Reading an acyltransferase binder one mutation at a time

The target is an acyltransferase from Campylobacterales, and the sequence shown may be only one of its domains.

Target sequence: MKKNNFLEFKNVEINGEENSLYIDDTISTQSNIVIKVKGNNNNKIYLSKNIQIKGTLLISITGNNNSILIDENTFINRKLHCVIFTGGPGGLGHNCTIKIGKNVFFNGDVNLMCGEEKTSIVIGARCLFASNINLTTSDNHSIFDMQTKQRINKAGDISIGEHCWICNDVTILNHSFIGDECVIATKALVTSFASSQPPSNCIIGGIPAKIIKRGIMWDRYLKDNL

Starting binder, a minibinder of 82 residues: SLLSEAEEALDKAIEFYEAMGEEGKVTLKVLRKYKKTGALKGSDAIELQKRLRKEKDPEKASALQDVLIFGITPDGFAAYAA

In silico complex, binder last:
């Protein structure tokens, strides 16, 4: 799919070959969408129908064969910053993926930083993000074991399931996999959750984050009983 | 259409991992489950993320990316398919 309608948006700069940008016609041309693509080949950005941007959507891609999709009905109240390659010197992202599901609500400032090749950030449908939230797949620099000379901090993926509530001031680091119906408490530092059995229906919190309570559900409405 | 992209991506990935035999078996099981059910569940998407991290063939890597990016999720299935 190659639909290039970026001429209707003032702050779109796409350099290189075979890059494609699809912005659904339902998205207001008055939306503050800032897109910078500095890669050579085959980067794809898809903004699906009925996305509402009251604040700013900022997308930056450096590298080749990267894809970003923001699915339908997602709401951006303040600032969503999607970055492929998170700023290491001389580095580029290749084959990275950021997927944001349907009906996701970004109430405050959220940064999604996907760096080093073949990493991905996947966010399920109906999630609620508060403010000052950072997700990053890479540490942007290398740490080595002194004896084996092997790198010990390789990049890793991030996945958040459906209907999760990510509270204020949360940081989610590489190798973090969270299932469905979780609440990530204010100021949690999420590190290295096992991908074979991502927790679901849990409150997750602390530094480093741990499961605080199991067997929960949450609702955006204030009420005493379901 | 996005549905057409999703169907094309899935079929292409299945073809690639069918050709790998035993090495592709785990990935292929996930892809076939998605094709049968019509939705890519979160835990199955994680298996594709894991395979992508290890995938050295650029064409297979691109095919997995396309499945991840265009994959139909359970909550979005009815709206996307309609």
């Amino acid at each position: 799919m190659k639909k290039n309608n970026f001429l209707e948006f003032k702050n779109v700069e796409i350099n290189g070959e075979e890059n494609s940008l699809y912005i659904d016609d339902t998205i207001s041309t008055q939306s503050n969408i800032v897109i910078k693509v500095k890669g050579n080949n085959n980067n794809k950005i898809y903004l699906s129908k009925n996305i509402q941007i009251k604040g700013t959507l900022l997308i930056s891609i450096t590298g080749n064969n990267n894809s970003i999709l923001i699915d339908e009905n997602t709401f951006i109240n303040r600032k969503l910053h999607c970055v492929i390659f998170t700023g290491g010197p001389g580095g580029l992202g290749h084959n990275c993926t950021i997927k944001i599901g349907k009906n996701v609500f970004f109430n405050g400032d959220v940064n999604l930083m996907c760096g080093e090749e073949k990493t991905s950030i996947v966010i399920g449908a109906r999630c609620l993000f508060a403010s000052n939230i950072n997700l990053t797949t890479s540490d942007n620099h290398s740490i080595f074991d002194m004896q084996t000379k092997q790198r010990i901090n390789k990049a890793g993926d991030i996945s958040i399931g459906e209907h999760c509530w990510i509270c204020n001031d949360v940081t989610i680091l590489n190798h973090s996999f969270i299932g469905d119906e979780c609440v990530i408490a204010t100021k949690a530092l999420v590190t290295s959750f096992a991908s074979s059995q991502p927790p679901s229906n849990c409150i997750i919190g602390g530094i480093p984050a741990k499961i605080i309570k199991r067997g929960i559900m949450w609702d955006r409405y204030l009420k005493d009983n379901l | 259409s996005l549905l057409s992209e999703a169907e094309e991506a899935l079929d292409k990935a299945i073809e690639f991992y069918e050709a790998m035999g035993e090495e592709g078996k785990v990935t292929l099981k996930v892809l076939r489950k998605y094709k049968k059910t019509g939705a890519l569940k979160g835990s199955d998407a994680i298996e594709l993320q894991k395979r992508l991290r290890k995938e050295k063939d650029p064409e297979k890597a691109s095919a997995l990316q396309d499945v991840l990016i265009f994959g139909i999720t359970p909550d979005g299935f009815a709206a996307y398919a309609a």

Every structure and every binding effect described here is computed; none has been measured.

The first candidate carries four mutations: K56Y, I69M, F70Y and D75A. In the baseline, the binder's K56 only grazes the target's K118. I69, on helix 4, rests against the target's S67, I68, L69 and T97, and its backbone hydrogen-bonds to K99. Its neighbor F70 covers Y46 and L69, while D75, in a loop, forms a salt bridge with R126. Adding all four to the binder should make binding much weaker, so the baseline stays. The model gives no dependable placement for this variant, so there are no new contacts to read. Losing the charge at D75 may contribute, but the four effects can't be separated.

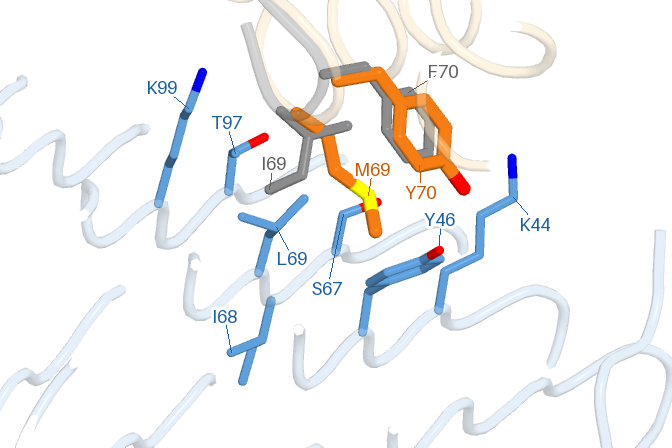
Close-up of I69M and F70Y, with the old side chains in gray, the new ones in orange and the target's K44, Y46, S67, I68, L69, T97 and K99 in blue. The close-ups each come from a single predicted structure, whose polar contacts are dashed; some don't hold up in repeat predictions, and the text doesn't count them.

Next comes a single mutation, D66K. The binder's D66 sits on helix 4 and forms a salt bridge with the target's K44. Put simply, D66K is predicted to make this binder stick to the target less tightly, and the baseline is kept. K66 finds no steady partner, although the binder's L2 now leans on Y46. The likely reason is charge: a lysine facing a lysine repels where the aspartate attracted.

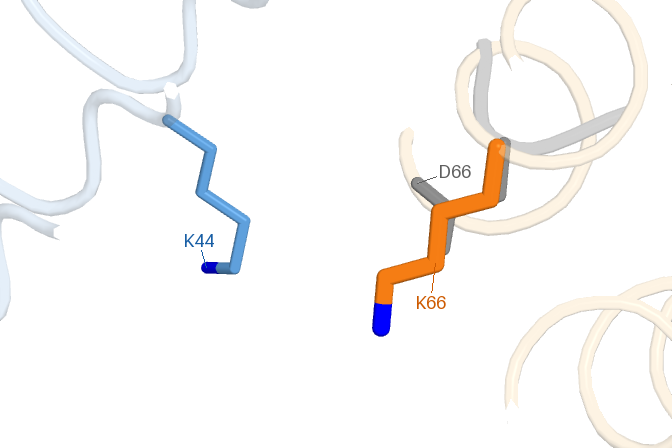
Close-up of D66K beside the target's K44.

The next candidate is I46N. On helix 3, the binder's I46 nestles against the target's S159, F177, S195 and P198. Following I46N, the modelled complex with the target is less stable, and the mutation is dropped. N46 holds no steady contact and the whole pose shifts. L2 picks up Y22 and S48, and R53 picks up K118, but Q49 loses its hydrogen bonds to S120 and its contact with V122. Presumably a polar asparagine is a poor substitute for a greasy side chain beside F177 and P198.

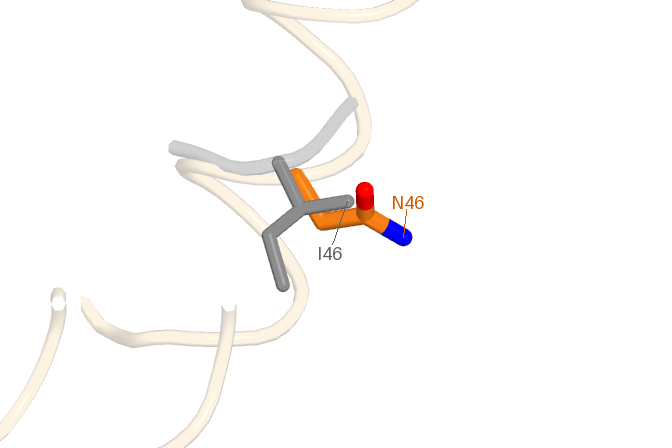
Close-up of I46N, with the old binder laid onto the new pose and no target residue close enough to be drawn.

L68F enlarges a side chain on helix 4. The binder's L68 makes only light contact with the target's T97, K99 and S120. As a variant, L68F gets a predicted verdict of strongly destabilizing for binding, so L68 stays. F68 does press on T97 and K99, and its backbone hydrogen-bonds to K99. But the pose shifts, I69 loses its own backbone bond to K99 and its contact with T97, and F70 leaves L69. The bulkier ring probably displaces neighbors that were already well placed.

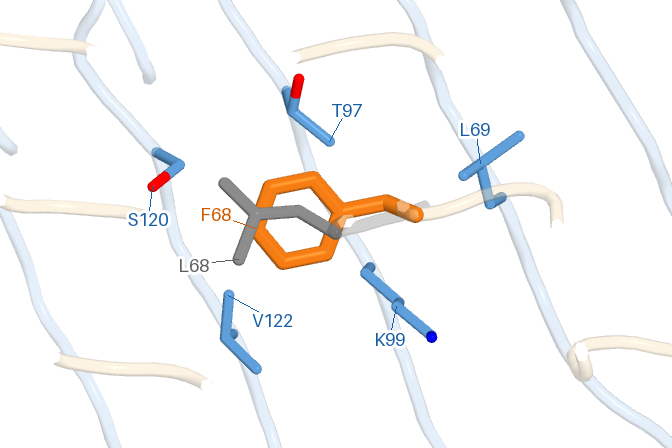
Close-up of L68F with the target's L69, T97, K99, S120 and V122.

Q49G removes a whole side chain from helix 3. The binder's Q49 uses that side chain to hydrogen-bond to the backbones of the target's S120 and I158 and to the side chain of S120, and it also lies against V122 and D157. Binding of the binder after Q49G is predicted to be far worse than that of the baseline, which stands. The variant's pose is too uncertain to interpret. Still, glycine has no side chain with which to make any of those bonds, which probably matters.

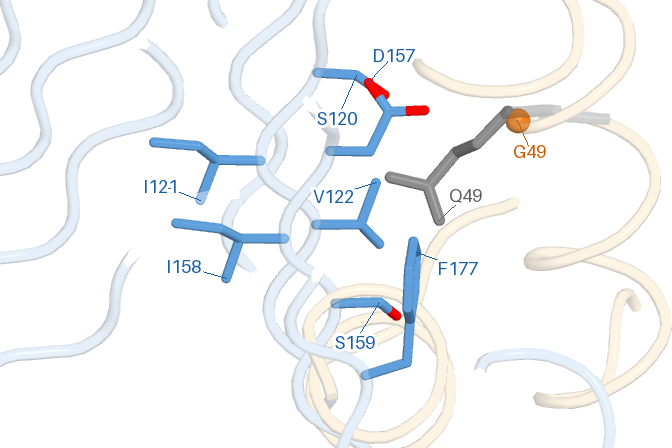
Close-up of Q49G, with the variant laid onto the earlier design's pose and the target's S120, I121, V122, D157, I158, S159 and F177 drawn.

Y80M is on helix 5, where the binder's Y80 has no steady contact with the target. Our model suggests that Y80M enhances recognition of the target, and the mutation is carried forward into a new baseline. M80 has no steady contact either, so the interface doesn't explain the gain.

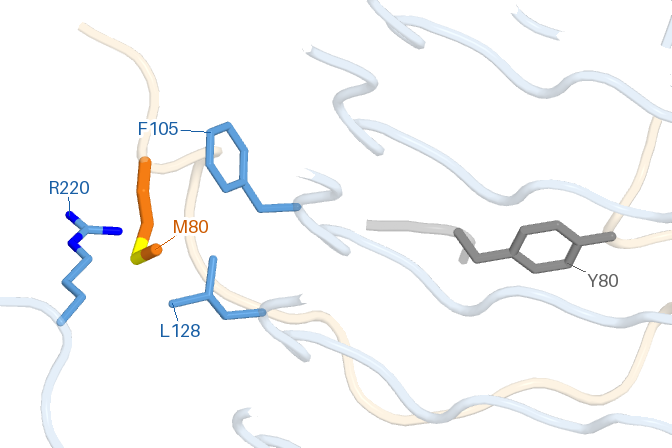
Close-up of Y80M, with the old binder laid onto the new pose and the target's F105, L128 and R220 drawn.

Q49N returns to helix 3 and shortens the glutamine by one carbon while keeping its amide. Q49 still makes the same bonds to S120 and I158 as before. Adding Q49N to the binder should make binding much weaker, and Q49 is retained. N49 has no steady contact, and the pose shifts. The binder's S1 and L2 gain contacts with Y22, Y46 and S48, while I46 loses S159 and F177, and R53 loses its bond to E117. The shorter side chain probably can't reach what glutamine reaches.

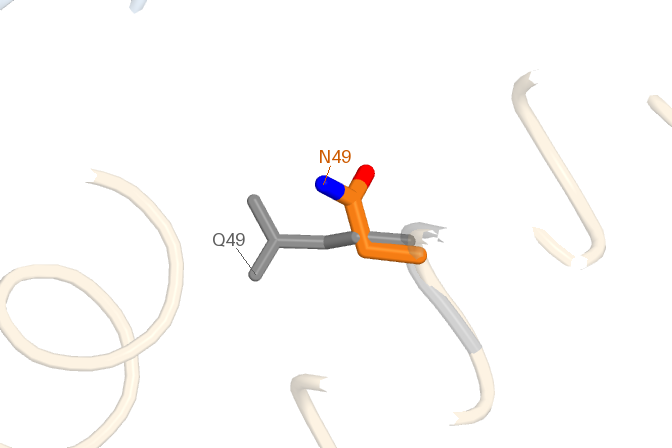
Close-up of Q49N, with the old binder laid onto the new pose and no target residue close enough to be drawn.

Another candidate combines R53Y, I69Y, F77Q and M80I. The binder's R53, on helix 3, hydrogen-bonds through its side chain to the backbones of the target's E117 and A155 and lies along T119 and D157. I69 now reaches Y46 as well as its earlier partners, F77 rests on R126, and M80 touches nothing steadily. Put simply, this set is predicted to make the binder stick to the target far less tightly, and the baseline is unchanged. No reliable pose emerges. Tyrosine can't offer arginine's positive charge, which may be part of the problem, but the blame can't be divided.

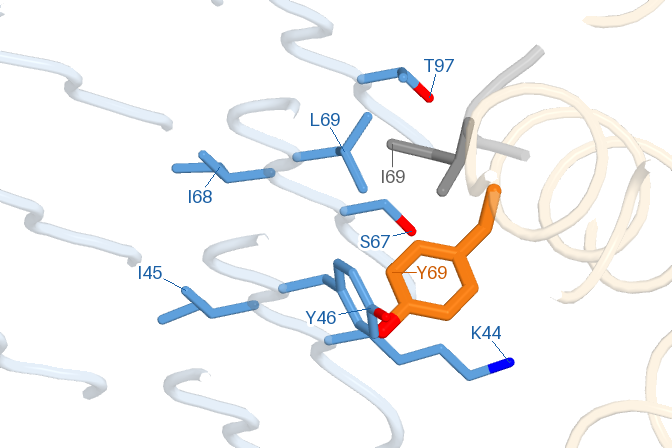
Close-up of I69Y with the target's K44, I45, Y46, S67, I68, L69 and T97.

R53K, D75P, F77Q and A78R come together next. R53 and F77 have the contacts just described, D75 now only brushes R126, and A78 has no steady partner. Following these four mutations, the modelled complex is much less stable, and none is kept. K53 touches K118 and T119 but loses the bonds to E117 and A155. Q77 comes only marginally near E72, and neither P75 nor R78 holds the target. Elsewhere, D66 pairs with K44 and T73 meets K102. Lysine's smaller capacity for hydrogen bonding may contribute.

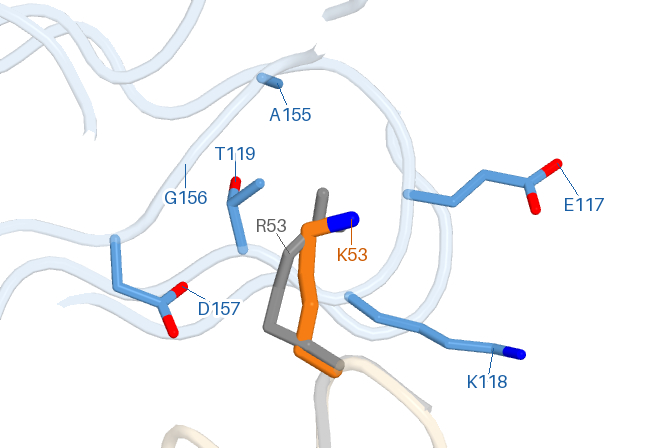
Close-up of R53K with the target's E117, K118, T119, A155, G156 and D157.

The following candidate has L2I, A45V, A61L and S62Q. The binder's L2, on helix 1, rests on the target's M1. A45, on helix 3, has no steady contact, and A61 and S62, on helix 4, come only lightly near N95. As a variant, this set gets a predicted verdict of stabilizing for binding, and all four mutations join the baseline. V45 now meets V122, L61 covers N95 and K118, and Q62 hydrogen-bonds to N42. I2 has only light contact with S48 and L69, and I46 and Q49 each lose one contact. The larger side chains at 45, 61 and 62 plausibly fill space better, though no single mutation can claim the gain.

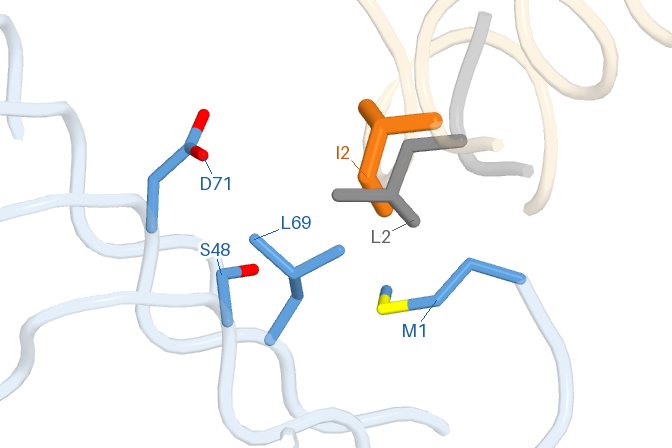
Close-up of L2I with the target's M1, S48, L69 and D71.

E55A, Q65K, D66E and L68R make up another set. The backbones of the binder's E55 and L68 hydrogen-bond to the target's K118 and K99. Q65's side chain bonds to the backbones of N65 and C96 and to the side chains of N95 and T97, while D66 sits loosely near K44. Binding of the binder after these mutations is predicted to be far worse than that of the baseline, which remains in place. The pose can't be trusted in detail. Lysine lacks the amide of Q65, a possible factor among four.

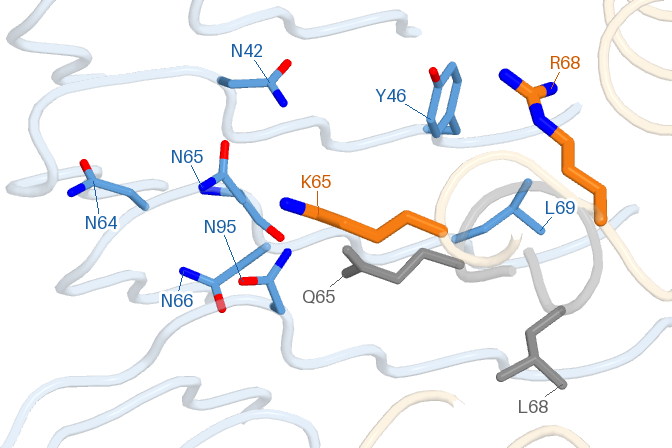
Close-up of Q65K and L68R, with the variant laid onto the earlier design's pose and the target's N42, Y46, N64, N65, N66, L69 and N95 drawn.

V45Y tests a ring where the binder's V45 touches the target's V122. Our model suggests that V45Y hinders recognition of the target, so V45 stays. Yet Y45 keeps V122, adds contact and a hydrogen bond with K99, and Q49 regains V122. The contacts alone don't account for the loss.

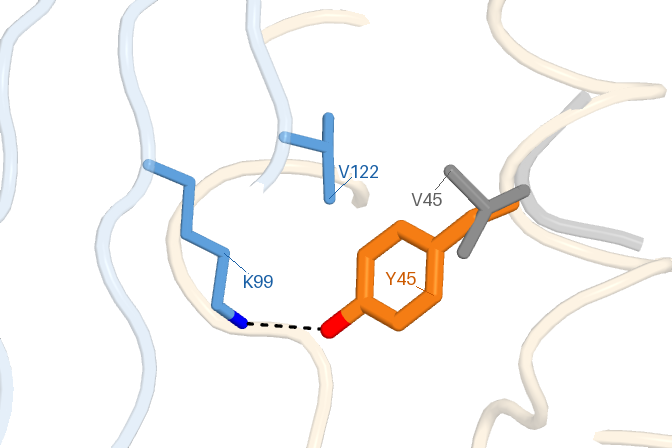
Close-up of V45Y with the target's K99 and V122.

T73M changes a loop residue: the binder's T73 hydrogen-bonds to the target's E162. Adding T73M to the binder should make binding tighter, and the mutation enters the baseline. M73 lies against K99 and V122, and P74 now covers E162. D75 gives up its salt bridge with R126 but also moves away from the like charge of E162. The longer, nonpolar methionine probably pays for the lost hydrogen bond through its contact with V122.

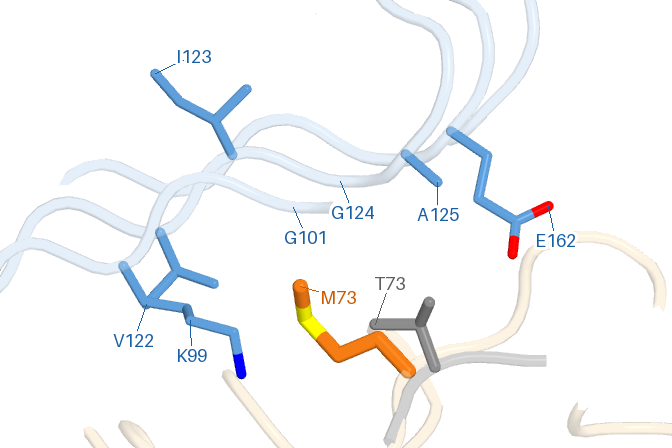
Close-up of T73M with the target's K99, G101, V122, I123, G124, A125 and E162.

I2R, R53K, L61F and Q65A are combined next. In the baseline, I2 touches the target's M1, L61 covers N95 and K118, and R53 and Q65 keep their hydrogen bonds. Put simply, this set is predicted to make the binder stick to the target less tightly, and it is set aside. R2 pairs with D71 but sits near the like charge of K99. K53 pairs with D157 and bonds to the backbone of K118, F61 keeps both of its partners, and A65 has none. The missing amide at 65 is one likely cost, though the set can't be untangled.

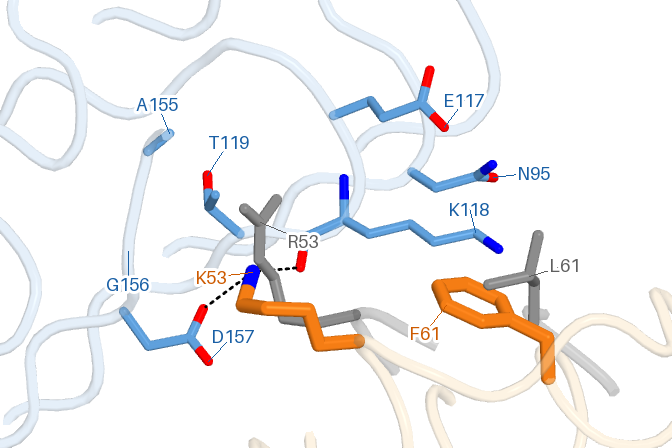
Close-up of R53K and L61F with the target's N95, E117, K118, T119, A155, G156 and D157.

I46Y, Q49Y, F70S and G71D form the next candidate. The binder's I46 touches the target's F177, S195 and P198, Q49 keeps its bonds to S120 and I158, F70 covers Y46 and L69, and G71's backbone bonds to K99. Following these mutations, the modelled complex is much less stable, and the baseline holds. No dependable pose results. Small, polar S70 would be expected to cover less of Y46 and L69 than phenylalanine does, but that is only one of four changes.

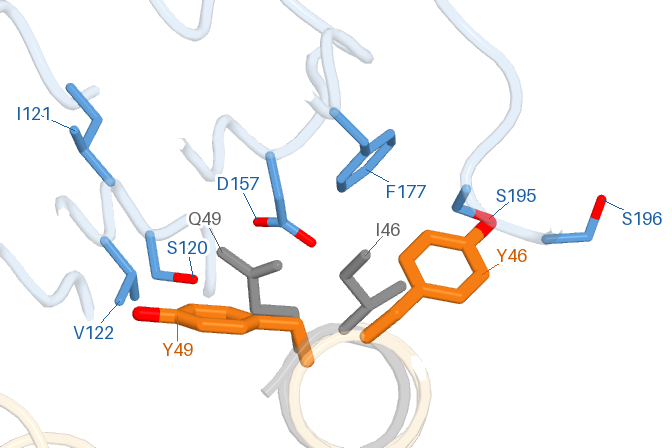
Close-up of Q49Y and I46Y, with the variant laid onto the earlier design's pose and the target's S120, I121, V122, D157, F177, S195 and S196 drawn.

That leaves the T73M candidate as the overall best. It carries L2I, A45V, A61L, S62Q, T73M and Y80M, and its predicted binding is far better than the starting design's.

Best binder: SILSEAEEALDKAIEFYEAMGEEGKVTLKVLRKYKKTGALKGSDVIELQKRLRKEKDPEKLQALQDVLIFGIMPDGFAAMAA

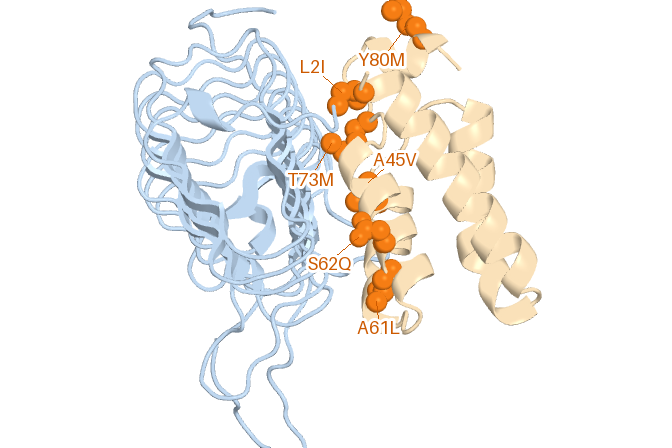
The whole final complex, with the target in pale blue, the binder in pale orange and the side chains that differ from the start as orange spheres.

What does this target want from a binder? The predictions favor a glutamine at 49 most clearly: both glycine and asparagine, each tried alone, cost a great deal beside S120 and I158. They favor a greasy isoleucine at 46 against F177 and P198, and a negative charge at 66 near K44. Position 68 is best left as leucine, since phenylalanine there disturbs its neighbors. At 45, valine is preferred to tyrosine, and at 73 methionine is preferred to threonine.

Other lessons are less certain because the mutations came in groups. R53 and Q65 hold the target through side-chain hydrogen bonds, and every set that replaced either one did worse. The same goes for greasy I69 and F70, which cover Y46 and L69. Larger side chains at 61 and 62 arrived with a gain, but a shared one. The things to avoid are a positive charge facing K44, a polar side chain in the pocket around F177, and a shortened side chain at 49. Methionine at 80 also helps in the predictions, for reasons the contacts don't reveal.